# Designing a helical minibinder against Immunity protein 50

A tryptophan on a strand of Immunity protein 50 marked this binding site, in a hydrophobic patch bordered by charged residues. None of these binders was made or assayed, so all structures and binding effects are computed predictions.

Target sequence: MLNLDFFGNNFFLKKIYPEGIYNSIFIKDIMISLNGNSEFSFFIKQEPLFPVKKWGKWEEDFNALWVKTSSNVRFKGVLISNPDRLGFNKLDIYVEDFCQIFISQKENSHVNLSLFKNDRFIIQNVIPIFI

Starting binder: SEARARLLSFLSQVKKADSDSLVDASREFFRAKKKGKLGNESDLMLEVLREMYKKAVAYQKTDPENADYQQQYAANAKLLIEKVEAQQEAERNQ

Predicted starting complex, target first:
């Protein structure tokens, strides 16, 4: 299940998915910048409970939401293990002393982004798409 | 073929389209694609998609009424362009 509390500008996604986002996350792009904006994006293939009327009908006009996020903050750490360019299917966020974003496709491929506790990736766009 | 004729028709529609017409043509294009009615002529499909993308990005900036629709269809065109180009590259490497 995706924890939206660790994204900035999360109100819109919380509104259209009031019961949460479970399964059906596909990581699209990851770009890490040590001195600038880092970006990552993912598809949500789950039907929103309260979609925007302008989007049309699920499975007729759109079948995923492309969520684009960015961060202009410093990272505490970055770890990439066995990167796989075919995409990532799991996104976990852990909060102890640091916000850790764990992105994995399979047990042996993942990206771990460690942010300071109050830093967030900020949702910049939510775009209905048909894939 | 019918699929080729549909792609040529979409190319003509997209090239002529104003902002409102582009939204309509783009919607019908992606519905036809989902139904499998456009076939697999990748070069012609890319020609349609690239023109659609170019005009959608331009109209997104100049037509506030359609900006959200144009953003949606520009994004869909870009994703499909990437998919078709990747398929073409894989075929060349066989």

The binder's fourth helix lay across that tryptophan, target W66, while its second helix reached target D61 and F130. Mutated positions always belong to the binder, and each trial was compared with the parent sequence, the best design at that point.

## The fourth helix and its supporting scaffold

Trial 1 changed R to P at position 27, Q to N at 71, L to F at 79 and E to R at 82. On the target, the originals respectively grazed D61, touched I127, nestled among K28, F43, W66 and I129, and paired with K28. A large predicted loss followed, with no reliable placement of the binder. Proline in a helix and arginine facing lysine were both plausible causes.

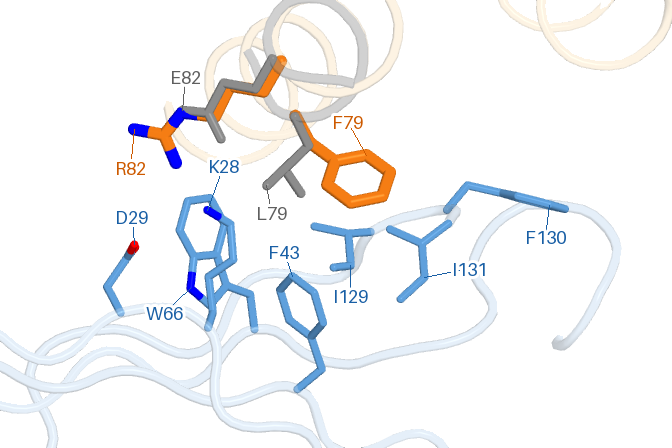
L to F at 79 and E to R at 82, overlaid on the parent pose near target K28 and W66, with old side chains gray, new ones orange and target residues blue. Only one of the repeated predictions is pictured each time, with dashes for its possible hydrogen bonds; some don't hold up in repeat predictions, and the text doesn't count them.

Trial 2 altered residues without steady target contacts: K to N at position 16, Y to F at 59 and N to R at 66. The predicted loss was large. The binding mode became uncertain, which the contacts did not explain.

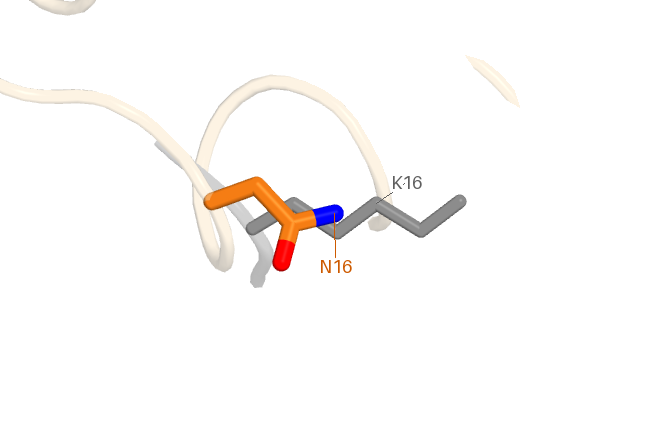
K to N at 16, with no target residue close enough to draw.

Trial 3 combined A to D at position 32 and L to F at 38, both outside the interface, with Q to E at 71 and Q to H at 72, which had rested on target I127 and P128. It brought a large predicted loss and no dependable complex from which to assign blame.

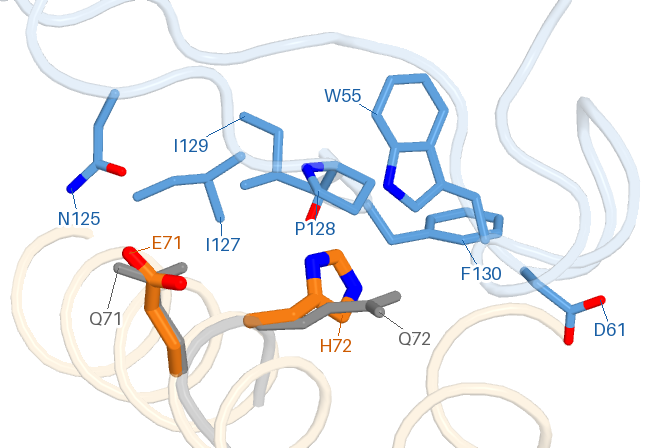
Q to H at 72 and Q to E at 71, overlaid near target I127 and P128.

In trial 4, the mutations were Q to K at position 72, N to H at 76 and L to R at 79. These residues had covered target P128, I129 and W66, and the asparagine had hydrogen-bonded to the target's F130 backbone. The result was a large predicted loss, with docking unresolved. Placing arginine in a mostly hydrophobic patch beside target K28 may have been costly.

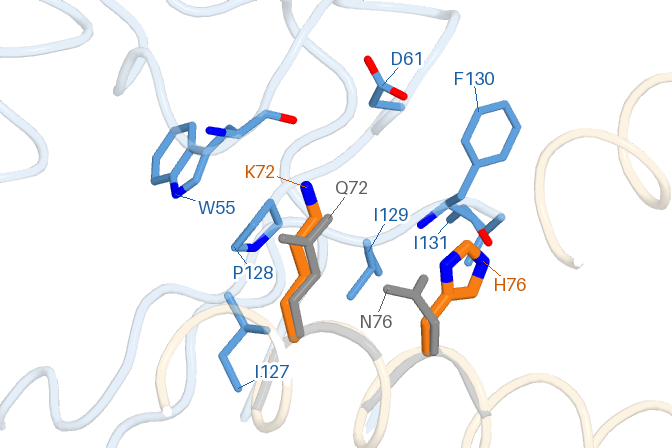
Q to K at 72 and N to H at 76, overlaid near target P128 and F130.

Trial 5 revisited the glutamines on target I127 and P128, with Q to E at position 71 and Q to F at 72, plus A to E at noncontacting 86. This gave a predicted loss, milder than the preceding ones, but no trustworthy pose to explain it.

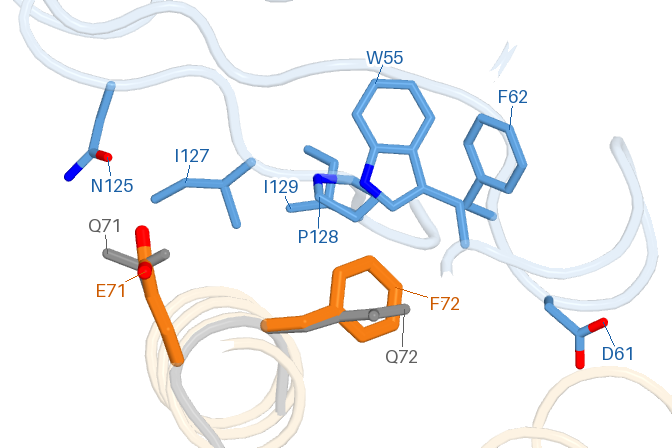
Q to F at 72 and Q to E at 71, overlaid near target W55, I127 and P128.

Trial 6 made K to G at position 34, N to V at 76 and L to V at 79. The first two had bonded to the backbone of target E59 and F130, and the leucine had sat against target W66. A large predicted loss left the binder without a settled position. Neither glycine nor valine offers side-chain hydrogen bonds, and both may have weakened the helices.

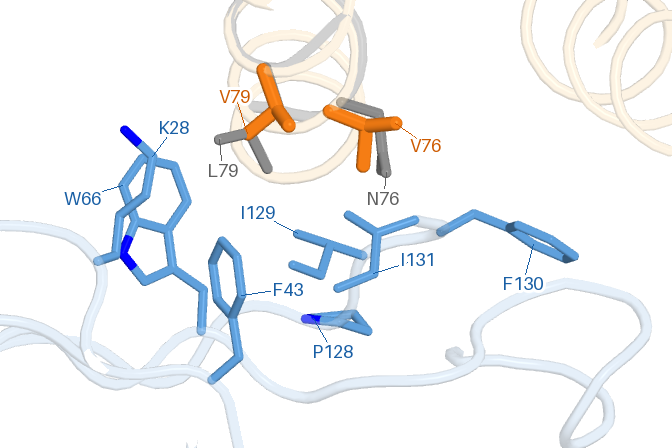
L to V at 79 and N to V at 76, overlaid near target W66, I129 and F130.

Trial 7 introduced E to V at position 65, Q to E at 71, Q to T at 72 and E to G at 82, whose target partners had been K54 (faintly), I127, P128 and K28. The variant showed a large predicted loss. No clear pose emerged, though removing the salt bridge to target K28 could have contributed.

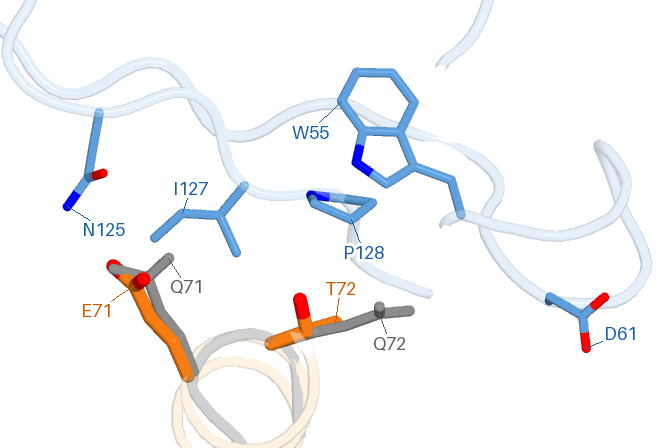
Q to T at 72 and Q to E at 71, overlaid near target I127 and P128.

## Around target P128

Trial 8 changed Q to M at position 72, which lay on target P128, along with three noncontacting residues: A to K at 5, E to D at 41 and K to R at 54. Predicted binding was essentially unchanged. Methionine kept the proline contact, while binder A75 slipped off target I127.

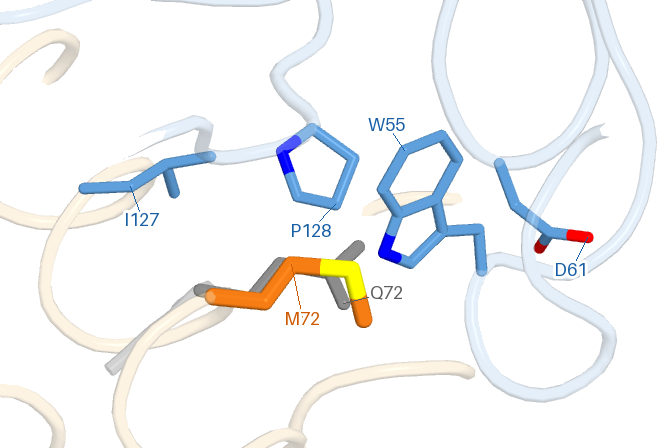
Q to M at 72, beside target W55 and P128.

Trial 9 tried Q to R at position 72, again over target P128, with F to Y at 10 and A to T at 25 outside the interface. A large predicted gain made this the parent sequence. Arginine retained the proline contact, leaned on target W55 and hydrogen-bonded to the backbone of target W55 and D61. Its long reach and flat, donor-rich tip probably suited this spot, although the mutation was not tested alone.

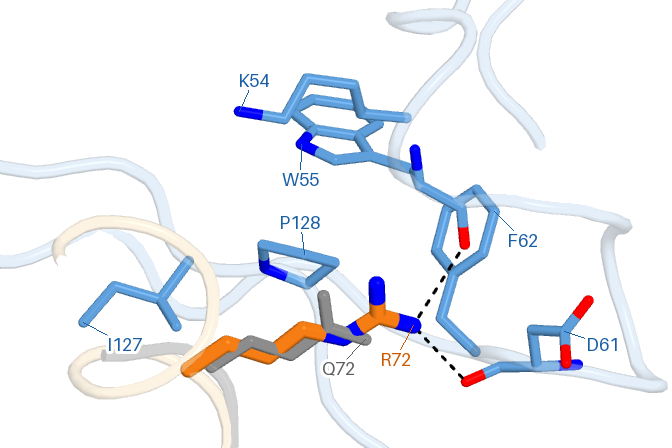
Q to R at 72, beside target W55, D61 and P128.

Trial 10 replaced that arginine, R to M at position 72, alongside A to K at 5 and Y to F at 10, both noncontacting. The predicted loss was large. Methionine touched only target P128, and binder L79 lost target F43. Length without hydrogen bonding seemed insufficient, though position 10 had also reverted.

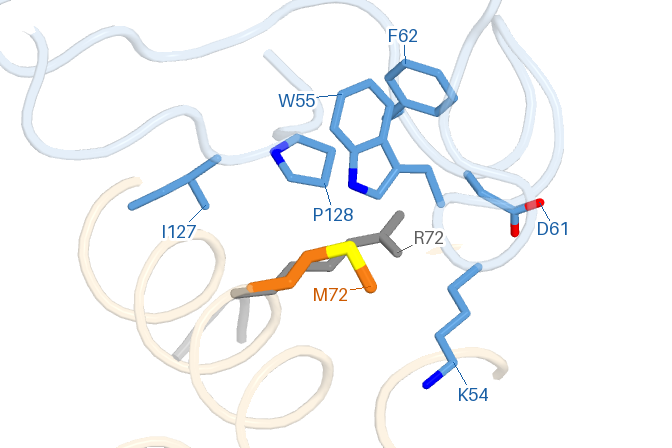
R to M at 72, beside target W55, D61 and P128.

## The second helix and the target's tail

Trial 11 made R to L at position 31, K to I at 34 and L to Y at 79. The first two had formed salt bridges with target D61 and E59, and the leucine had occupied the target's W66 patch. This produced a large predicted loss. Tyrosine additionally reached target I131, but the binder shifted, losing both bridges and its hydrogen bonds to target N125 and F130. Extra packing apparently could not replace those polar links.

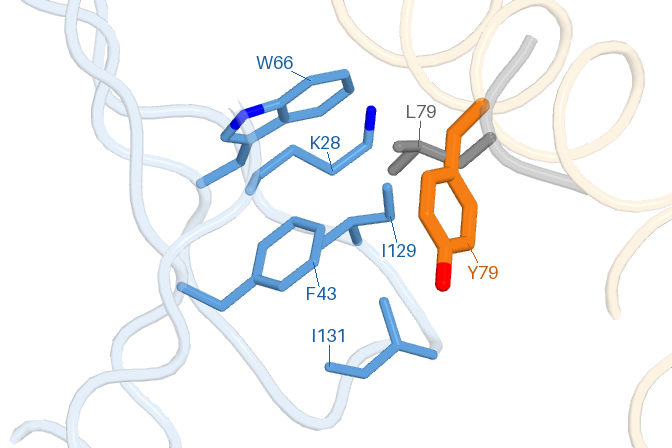
L to Y at 79, among target F43, W66 and I131.

Trial 12 combined A to E at position 5, D to K at 20, F to M at 30 and K to Q at 33. Only the phenylalanine had brushed the target, at F130. All four were carried forward after a predicted gain. Methionine settled against target F130, and binder K34 bonded to the backbone of target I131. A closer fit to the tail or the altered surface charges might have helped.

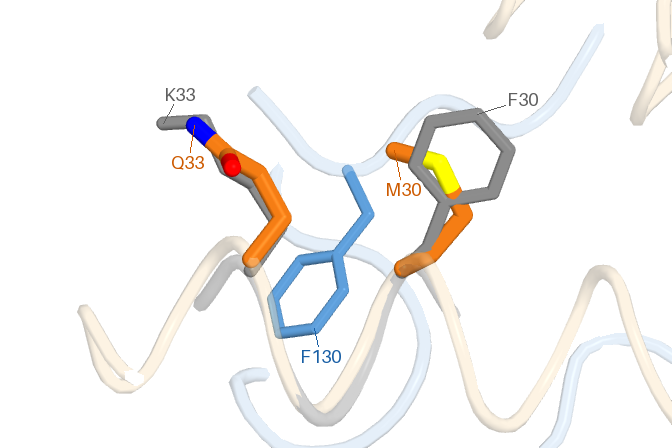
F to M at 30 and K to Q at 33, near target F130.

## Across both contact helices

Trial 13 changed R to K at positions 27 and 31, Y to R at 69 and A to F at 75. The arginines had respectively grazed and salt-bridged target D61, the tyrosine had touched target K54, and the alanine had fitted against target W66 and I127. There was a large predicted loss and no convincing pose. Phenylalanine may have been too bulky for alanine's space.

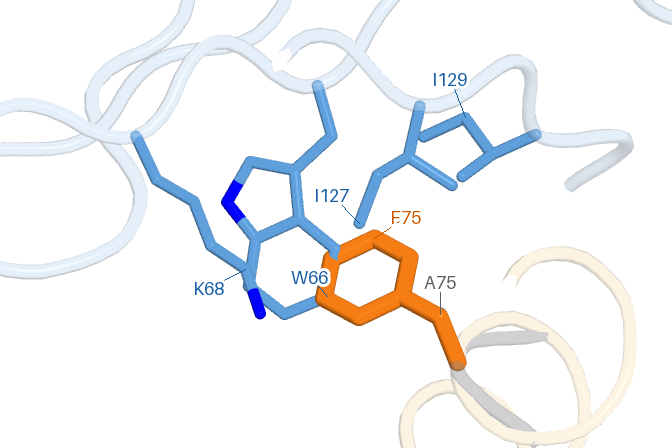
A to F at 75, overlaid near target W66 and I127.

Trial 14 made R to K at position 27, Q to N at 71, R to M at 72 and L to M at 79. Their target contacts had included D61 (faintly), N125, W55 and W66, respectively. A large predicted loss resulted. Position 72 lost its backbone bonds, the shorter asparagine missed target N125, and position 79 no longer reached target I131. The missing hydrogen bonds probably mattered.

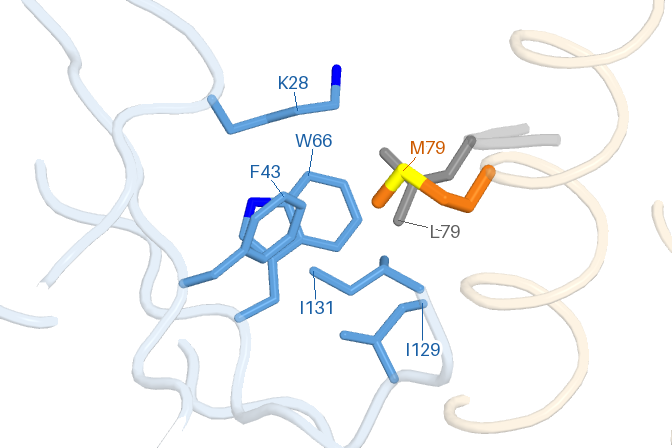
L to M at 79, among target F43, W66 and I131.

In trial 15 came M to Q at position 30 and K to R at 34, both previously on target F130, and R to E at 72, previously bonded to the backbone of target K54, W55 and D61. The predicted loss was again large. Glutamine made no steady contact, the new arginine bonded to target E60's backbone, and glutamate kept only target P128, likely because a carboxylate cannot donate hydrogen bonds to carbonyls.

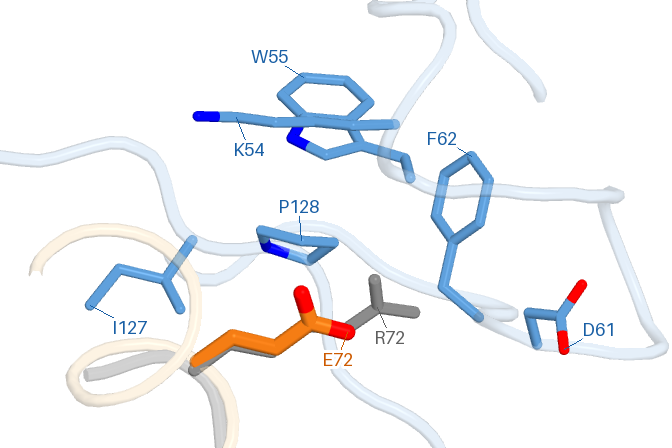
R to E at 72, beside target W55, D61 and P128.

Trial 16 introduced R to M at position 31, K to S at 34, Y to F at 69 and L to F at 79, replacing partners of target D61, F130, K54 and W66. It ended in a large predicted loss, with the binder's placement uncertain. A missing salt bridge or crowding at 79 could have been responsible.

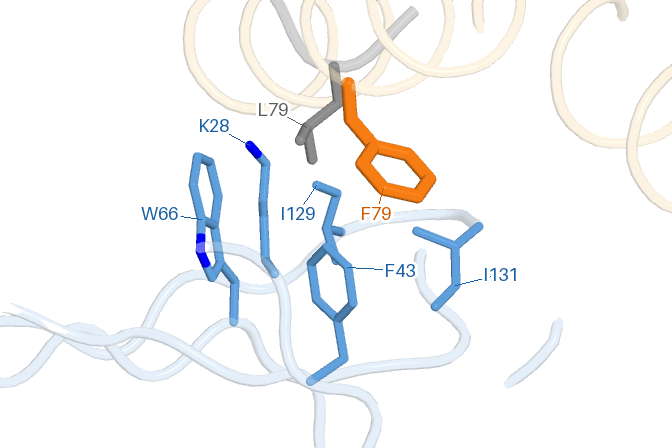
L to F at 79, among target F43, W66 and I129.

## The edges at target N125 and F130

Trial 17 paired M to F at position 30, on target F130, and Q to E at 71, on target N125 and I127, with the noncontacting Y to K at 53 and A to E at 90. The prediction stayed about level. Phenylalanine only skimmed its partner, while glutamate kept both contacts, suggesting it had not caused the earlier losses by itself.

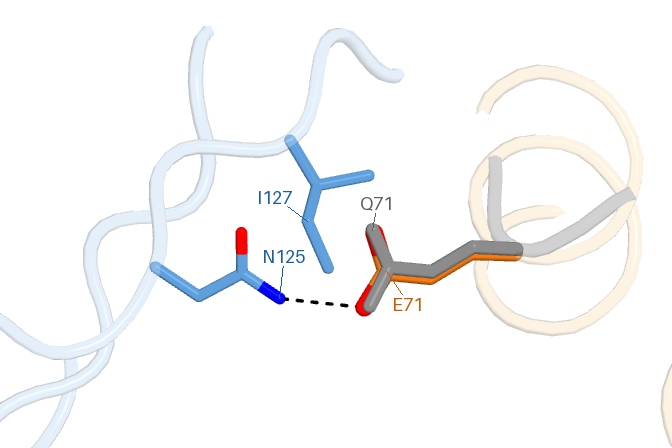
Q to E at 71, beside target N125 and I127.

Trial 18 also made M to F at position 30, against target F130, now with V to I at 23, M to I at 52 and A to E at 58, all outside the interface. Neither gain nor loss was predicted. Contact with target F130 again thinned, so methionine's packing alone probably did not explain trial 12.

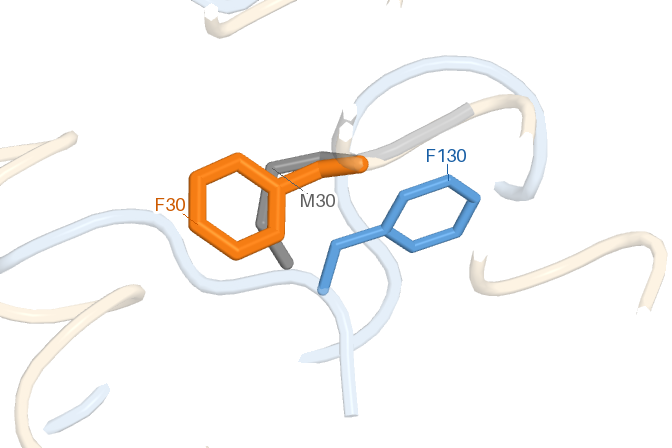
M to F at 30, beside target F130.

## The whole interface

The best design came from trial 12 and included the mutations of trial 9, for a large predicted gain over the start.

Final binder: SEARERLLSYLSQVKKADSKSLVDTSREFMRAQKKGKLGNESDLMLEVLREMYKKAVAYQKTDPENADYQQRYAANAKLLIEKVEAQQEAERNQ

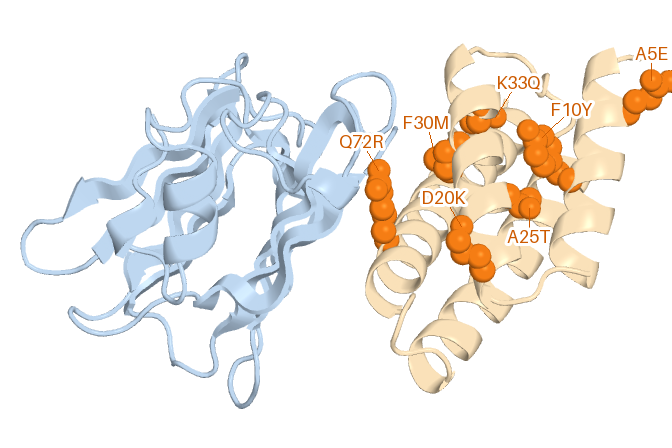
The final complex, with the target pale blue, the binder pale orange and side chains that differ from the start as orange spheres.

The predictions favored a binder with arginine at 72, packing against target W55 and P128 and hydrogen-bonding to the nearby backbone. Along the same helix, they favored keeping a small alanine at 75 and leucine at 79 over target W66, asparagine at 76 for backbone bonds, and glutamate at 82 opposite target K28. Binder R31 paired with target D61, binder K34 held the target's tail, and binder Y69 rested on target K54. Position 30 appeared to accept methionine or phenylalanine, and position 71 glutamine or glutamate.

Because mutations came in groups, these preferences remain inferences. The predictions disfavored variants that removed the arginine at 72, broke the salt bridges, enlarged 75, replaced the leucine at 79, or put proline or glycine into the contact helices.